The binder covers a largely helical surface of the hemin receptor from Dyadobacter, where exposed hydrophobic side chains lie among polar and charged ones, many of them lysines. It is an 89-residue minibinder that meets this surface with two helices.

Target sequence: MTDSKILIIKNSWFHIINNTENAGEYFYQVLFQLDPSLKPMFKTNTEEQSKKLVMMLSYVISKLNVLDQIMPQIEGLAQRHTKYGVSPDHYQIVGQALIQMLEYKLEKHWNEEIKAAWLEVYTILSGAMIQSTSEVYNV

Starting binder: KKALADFFEPDVAKYLELAKVYSREWRSLYKELKELVRKMKSGDFTEEDEEDYKELFKEYRKFDKKFEKKIDKVLKKLMKLWEEEDDDD

Here is the predicted structure of the unmutated complex.
Amino acid sequence: MTDSKILIIKNSWFHIINNTENAGEYFYQVLFQLDPSLKPMFKTNTEEQSKKLVMMLSYVISKLNVLDQIMPQIEGLAQRHTKYGVSPDHYQIVGQALIQMLEYKLEKHWNEEIKAAWLEVYTILSGAMIQSTSEVYNV
Amino acid sequence: KKALADFFEPDVAKYLELAKVYSREWRSLYKELKELVRKMKSGDFTEEDEEDYKELFKEYRKFDKKFEKKIDKVLKKLMKLWEEEDDDD
């Protein structure tokens, strides 16, 4: 990822953090609208899941300059998701919900440059998660 | 189990407060860096602009590392609790 894209992502996230109201709730609303079969995979209530989402995104964003350092944690998360029945197709749906949540929270500040930067980081992360589960199943 | 809920609520509030403080200081630096990046992409980038970019990017990294240090313990604790939650029956 380029320094320019990292700046864009961090600035947009800091803008959202100033008003996190409904961000996680909107994400899960969109997610379950896109694929209702995902709802049983979440054992805690939406409010708690929203807090987990915000903190997970915050962690990833804080490490964007050293993304390679958190890849083992991301791969471990992917392997635990396989335990719950998460498949590669589910990561596509998650990406769509993420982008829609960002568009909702950024309103008039949302643009194609911000969208492209977030899609790049999500593609890197979801690709690593998918690949780590494929290696487990090849054994 | 309710111990996990107790850990989440105070840590989330602490993180959000720190993020608000750092976002206010960040705003001016971001605007200046973004303009210099635009000049770099358009080919309208002088030696003075390059020096300004290096100094501002250094200042950005200082803020970014301060923020990362302050939230790192909170976020690592959250990641560890997620791992433990997944391992419980």

Binder helix 1 runs from target K51 and M55 past F14 to L7. Helix 2 returns past target K10, K63 and Y59 to R80. All structures here are predicted, and the outcomes are computed from them rather than measured. Every edit is to the binder.

## Variant 1

What does L16->F + W26->F do to the starting design?

Prediction: The pair is favored by the calculation. On helix 1, F16 trades leucine's contact with target I17 for T20 and V54. F26 loses tryptophan's hydrogen bond to target N11 but lies against L7, K10, N11 and F14. Either ring may provide the better fit, and both are carried forward.

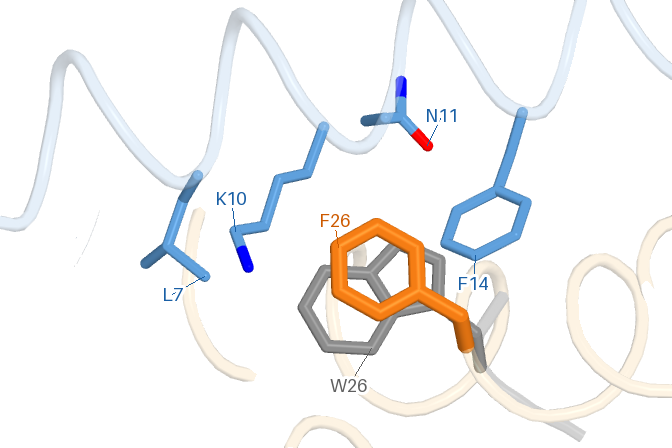
W26->F near target L7, K10, N11 and F14, with the old side chain gray, the new one orange and target residues blue. Here and below, any dashes link polar atoms that lie close in one sampled model; the text counts only contacts that most of the models share.

## Variant 2

How does E68->A + L75->Y fare on helix 2?

Prediction: It is predicted to be beneficial. Alanine gives up a salt bridge to target K63, while tyrosine keeps leucine's contacts with target M55 and Y59 and adds M56. Broader packing may outweigh the lost charge pair. Both edits are kept.

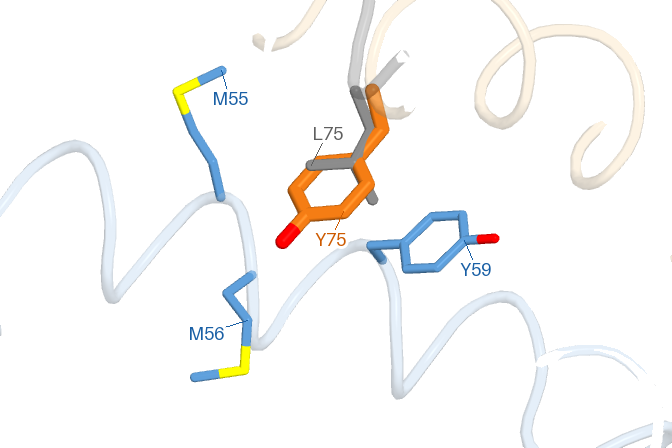
L75->Y beside target M55, M56 and Y59.

## Variant 3

What follows from R61->N + E83->R?

Prediction: The calculation disfavors this variant. The shorter N61 hardly reaches target N65, against which arginine rests. At binder position 83, a salt bridge with target R80 becomes a meeting of positive charges, a plausible cost. Neither edit is kept.

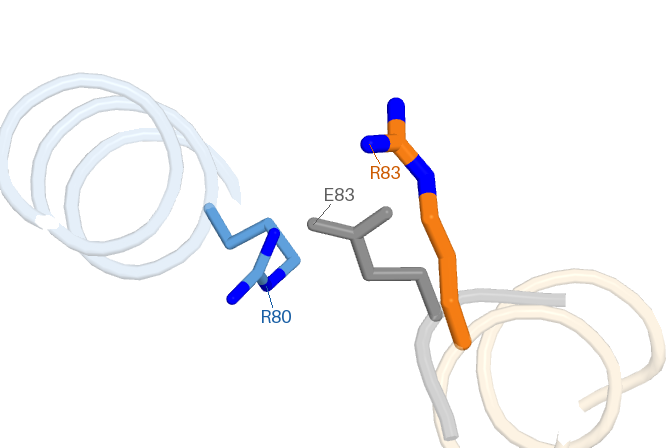
E83->R beside target R80.

## Variant 4

How does Y60->I + W82->M compare with the best design so far?

Prediction: It is strongly disfavored by the calculation and is dropped. Before the edits, Y60 lies against target L7 and K10 and hydrogen-bonds to N65, while W82 covers target K52 and M55. The variant cannot be placed reliably, so its contacts are unknown. One or both rings may anchor helix 2.

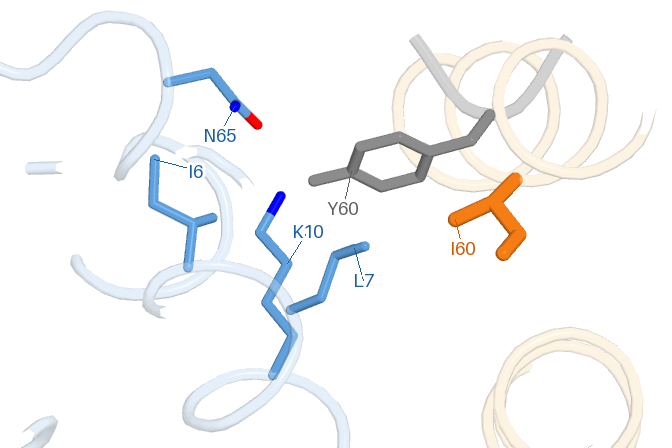
Y60->I with target I6, L7, K10 and N65.

## Variant 5

What is the effect of V12->W + M79->Q?

Prediction: The pair is predicted to be deleterious. W12 extends valine's contact with target M55 to K51 and V54, but binder F16 loses its hold on target V54 and M55, which suggests crowding. Binder position 79 makes only glancing contact with either side chain. Both edits are discarded.

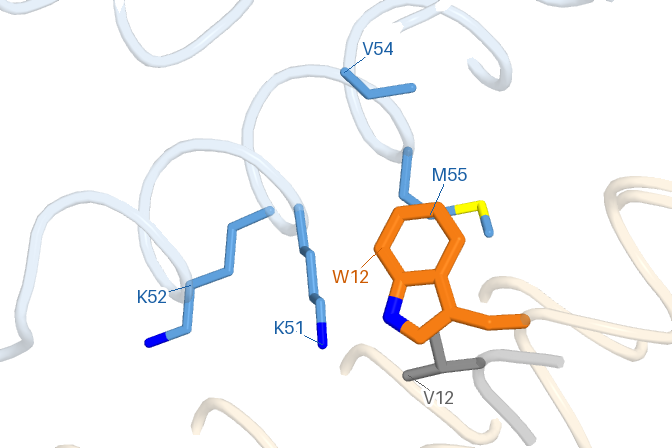
V12->W near target K51, K52, V54 and M55.

## Variant 6

What does L78->Y do alone?

Prediction: The calculation disfavors it, so leucine stays. Either side chain rests on target M55, but with tyrosine here, binder F16 and Y75 both lose contact with that methionine. The hydrogen bond from binder D72 to target Y59 also goes. The larger ring probably disturbs its neighbours.

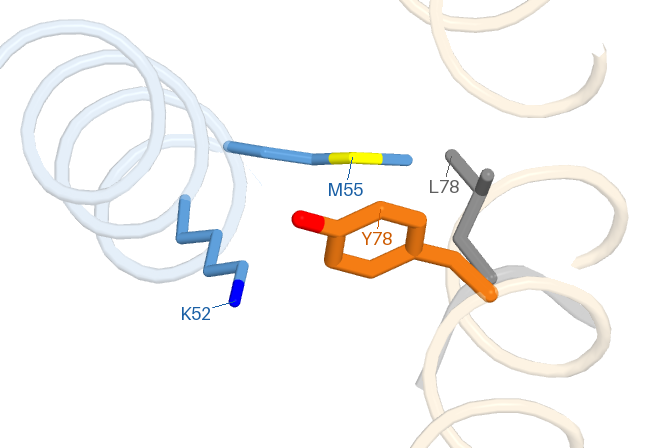
L78->Y beside target K52 and M55.

## Variant 7

How does the design respond to Y60->F + E85->R?

Prediction: The change is predicted to be deleterious and is set aside. F60 still meets target L7 and K10 but lacks the hydroxyl for bonding to N65. R85 turns a like-charge approach to target E48 into a salt bridge, yet sits near the positive target K52. Either edit could be responsible.

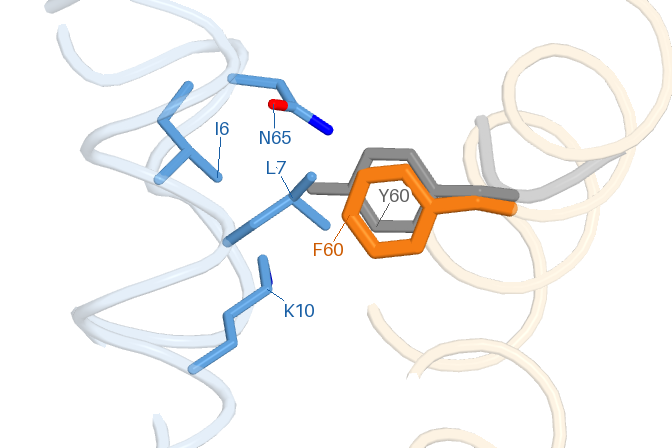
Y60->F with target I6, L7, K10 and N65.

## Variant 8

What comes of the charge reversal E9->R?

Prediction: It is predicted to be neutral. In the best design so far, E9 on helix 1 only grazes target K51, and arginine finds no lasting partner. Charge seems to matter little at this edge, and E9 stays.

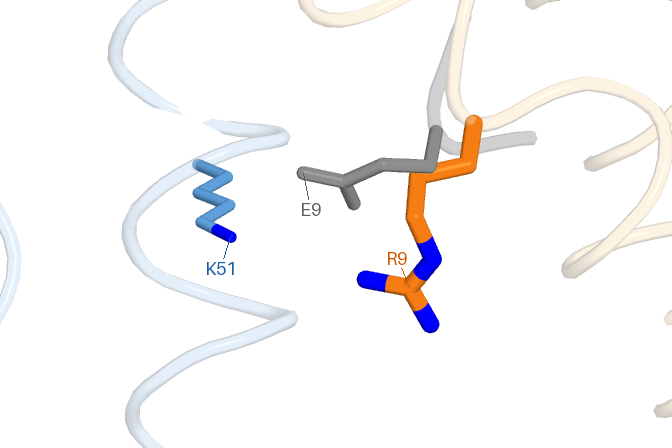
E9->R near target K51.

## Variant 9

What happens with Y15->F + R27->M + Y30->F + D72->E?

Prediction: The set is favored by the calculation. M27 settles against target F14 and H15, where arginine has no stable contact. F15 gives up hydrogen bonds to the target backbone but stays on M55 and S58, and F30 remains on target L7 and N11. E72 preserves aspartate's bonds to target Y59 and K63, and its longer chain also lies against Y59.

Added nonpolar contact may explain the gain, though no single edit can be credited. All four are carried forward.

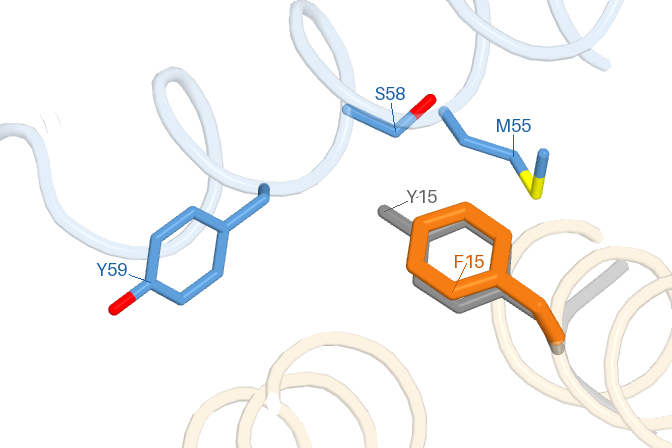
Y15->F beside target M55, S58 and Y59.

## Variant 10

Where does A5->P + F57->H leave the design?

Prediction: The pair is predicted to be neutral and is not adopted. Binder position 5 has no regular target partner before or after. H57 loosens phenylalanine's contact with target D3, perhaps a small sacrifice because an acidic side chain offers a nonpolar ring little.

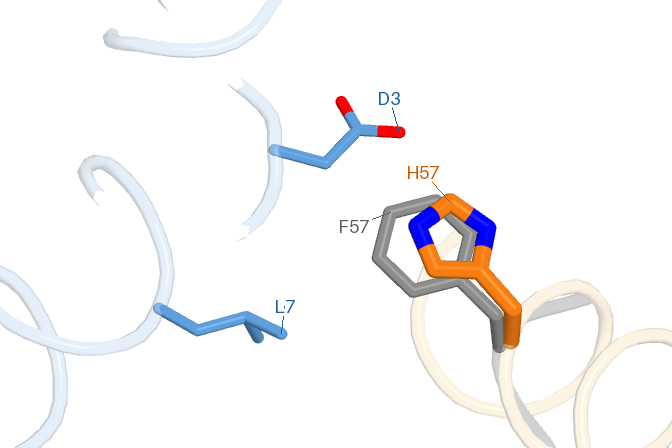
F57->H near target D3 and L7.

## Variant 11

How does A3->K + L4->F + E72->I + E83->G fare?

Prediction: It is predicted to be strongly deleterious. Early in helix 1, K3 stays clear of the target and F4 merely brushes target E48. I72 still touches target Y59 and K63 but cannot form glutamate's hydrogen bond or salt bridge. G83 loses the salt bridge to target R80 and may loosen the helix. These polar losses are the likeliest cause, and nothing is kept.

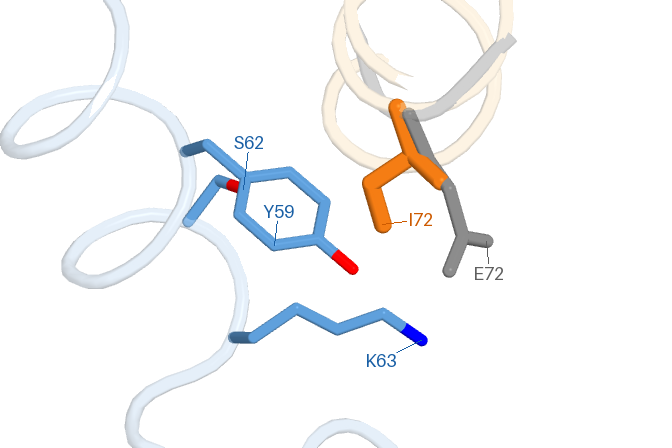
E72->I with target Y59, S62 and K63.

## Variant 12

What does A3->I + F30->H bring?

Prediction: The calculation disfavors it, and it is dropped. Binder position 3 remains outside the interface. H30 keeps contact with target N11 but loses L7, as does binder L33. A polar ring is probably a poorer partner for that target leucine.

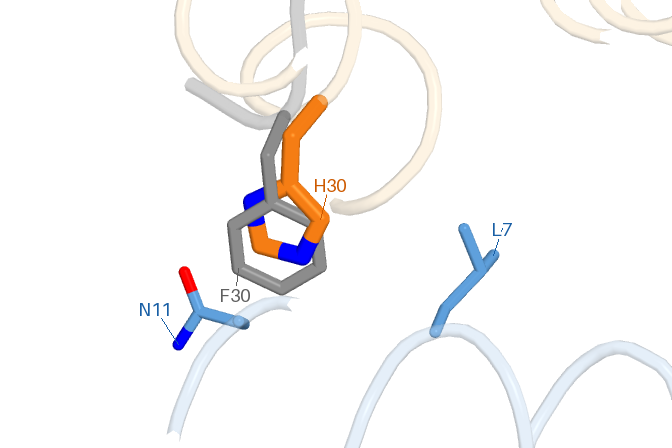
F30->H beside target L7 and N11.

## Variant 13

What is the effect of L4->I?

Prediction: This edit is predicted to be neutral. Neither isomer engages the target consistently from the start of helix 1, and leucine is retained.

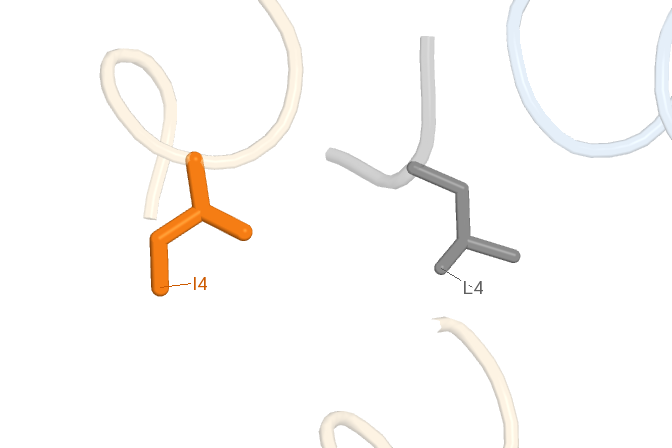
L4->I, with the old binder laid onto the new pose and no target residue close enough to draw.

## Variant 14

How does L4->I + F26->Y + F30->Y + Y60->I compare?

Prediction: The calculation strongly disfavors this combination, and it is discarded. I4, neutral alone, again has no target partner. Y26 loses contact with target N11, while Y30 keeps both L7 and N11. I60 no longer holds target L7, K10 or N65. Removing that ring is a likely cost, although the added hydroxyls may contribute.

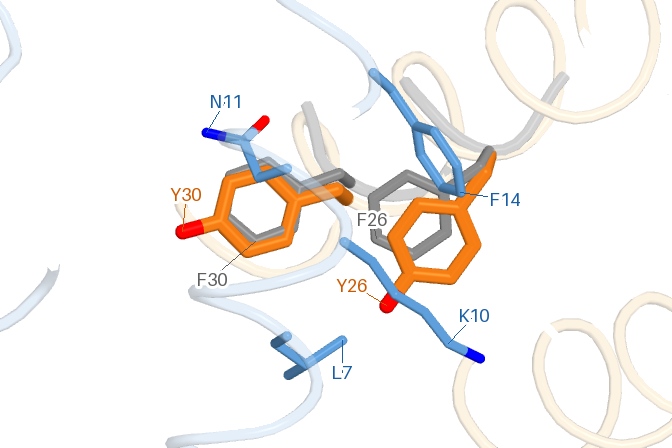
F26->Y + F30->Y near target L7, K10, N11 and F14.

## Variant 15

What results from Y60->I + W82->E?

Prediction: The pair is predicted to be deleterious. I60 only skims target L7, losing K10 and N65. E82 exchanges tryptophan's packing against target K52 and M55 for a salt bridge to R80. The new charge pair apparently cannot make up for the missing rings, so Y60 and W82 stay.

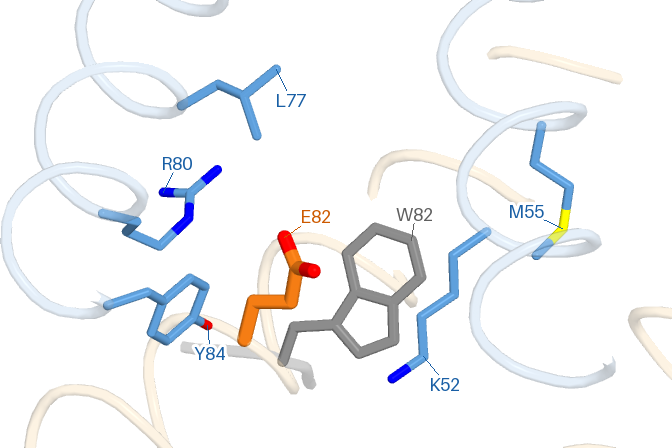
W82->E with target K52, M55, L77, R80 and Y84.

## Variant 16

What does A19->L do in the middle of helix 1?

Prediction: It is favored by the calculation and is kept. Alanine scarcely reaches target I17, whereas leucine rests against both I17 and S58. Binder F16 loses contact with target I17, and binder Y60 loses its hydrogen bond to target N65. As the only edit, leucine earns the credit, probably by filling a gap.

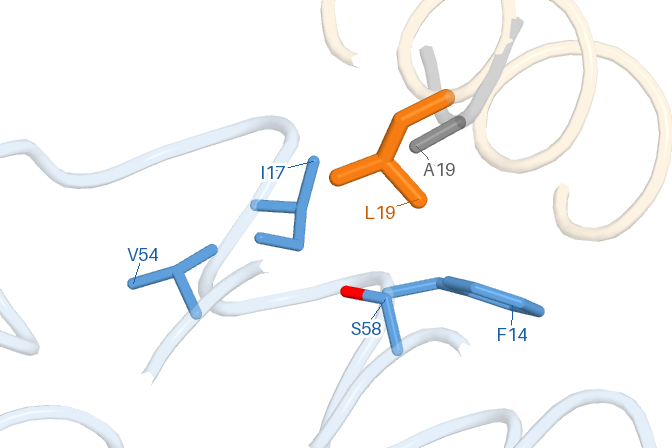
A19->L among target F14, I17, V54 and S58.

## The resulting design

Variant 16 is the best overall. It carries Y15->F + L16->F + A19->L + W26->F + R27->M + Y30->F + E68->A + D72->E + L75->Y. The calculation strongly favors it over the start and models its interface with confidence.

Final binder: KKALADFFEPDVAKFFELLKVYSREFMSLFKELKELVRKMKSGDFTEEDEEDYKELFKEYRKFDKKFAKKIEKVYKKLMKLWEEEDDDD

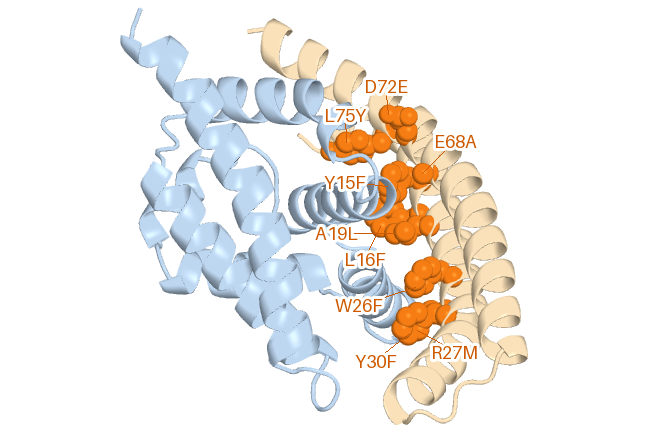
The whole final complex, with the target pale blue, the binder pale orange and side chains that differ from the start as orange spheres.

## What this target wants

The predictions favor a largely nonpolar face on binder helix 1: F15 and F16 around target M55, L19 between target I17 and S58, and F26, M27 and F30 across the target patch from L7 to H15. Of these gains, only leucine's is isolated.

On helix 2, they favor aromatic side chains, with Y60 against target L7 and K10, and Y75 and W82 around target M55. They also favor designs that keep acids opposite the target's positive charges, with binder D64, E72 and E83 facing target K10, K63 and R80 respectively.

The predictions argue against extra bulk at binder position 78. With less certainty, because the edits come in groups, they also argue against tryptophan at 12, histidine at 30, replacing Y60 or W82, and removing the acids at 72 and 83. The edits tried at binder positions 5, 9 and 57, like isoleucine at 4, make little predicted difference.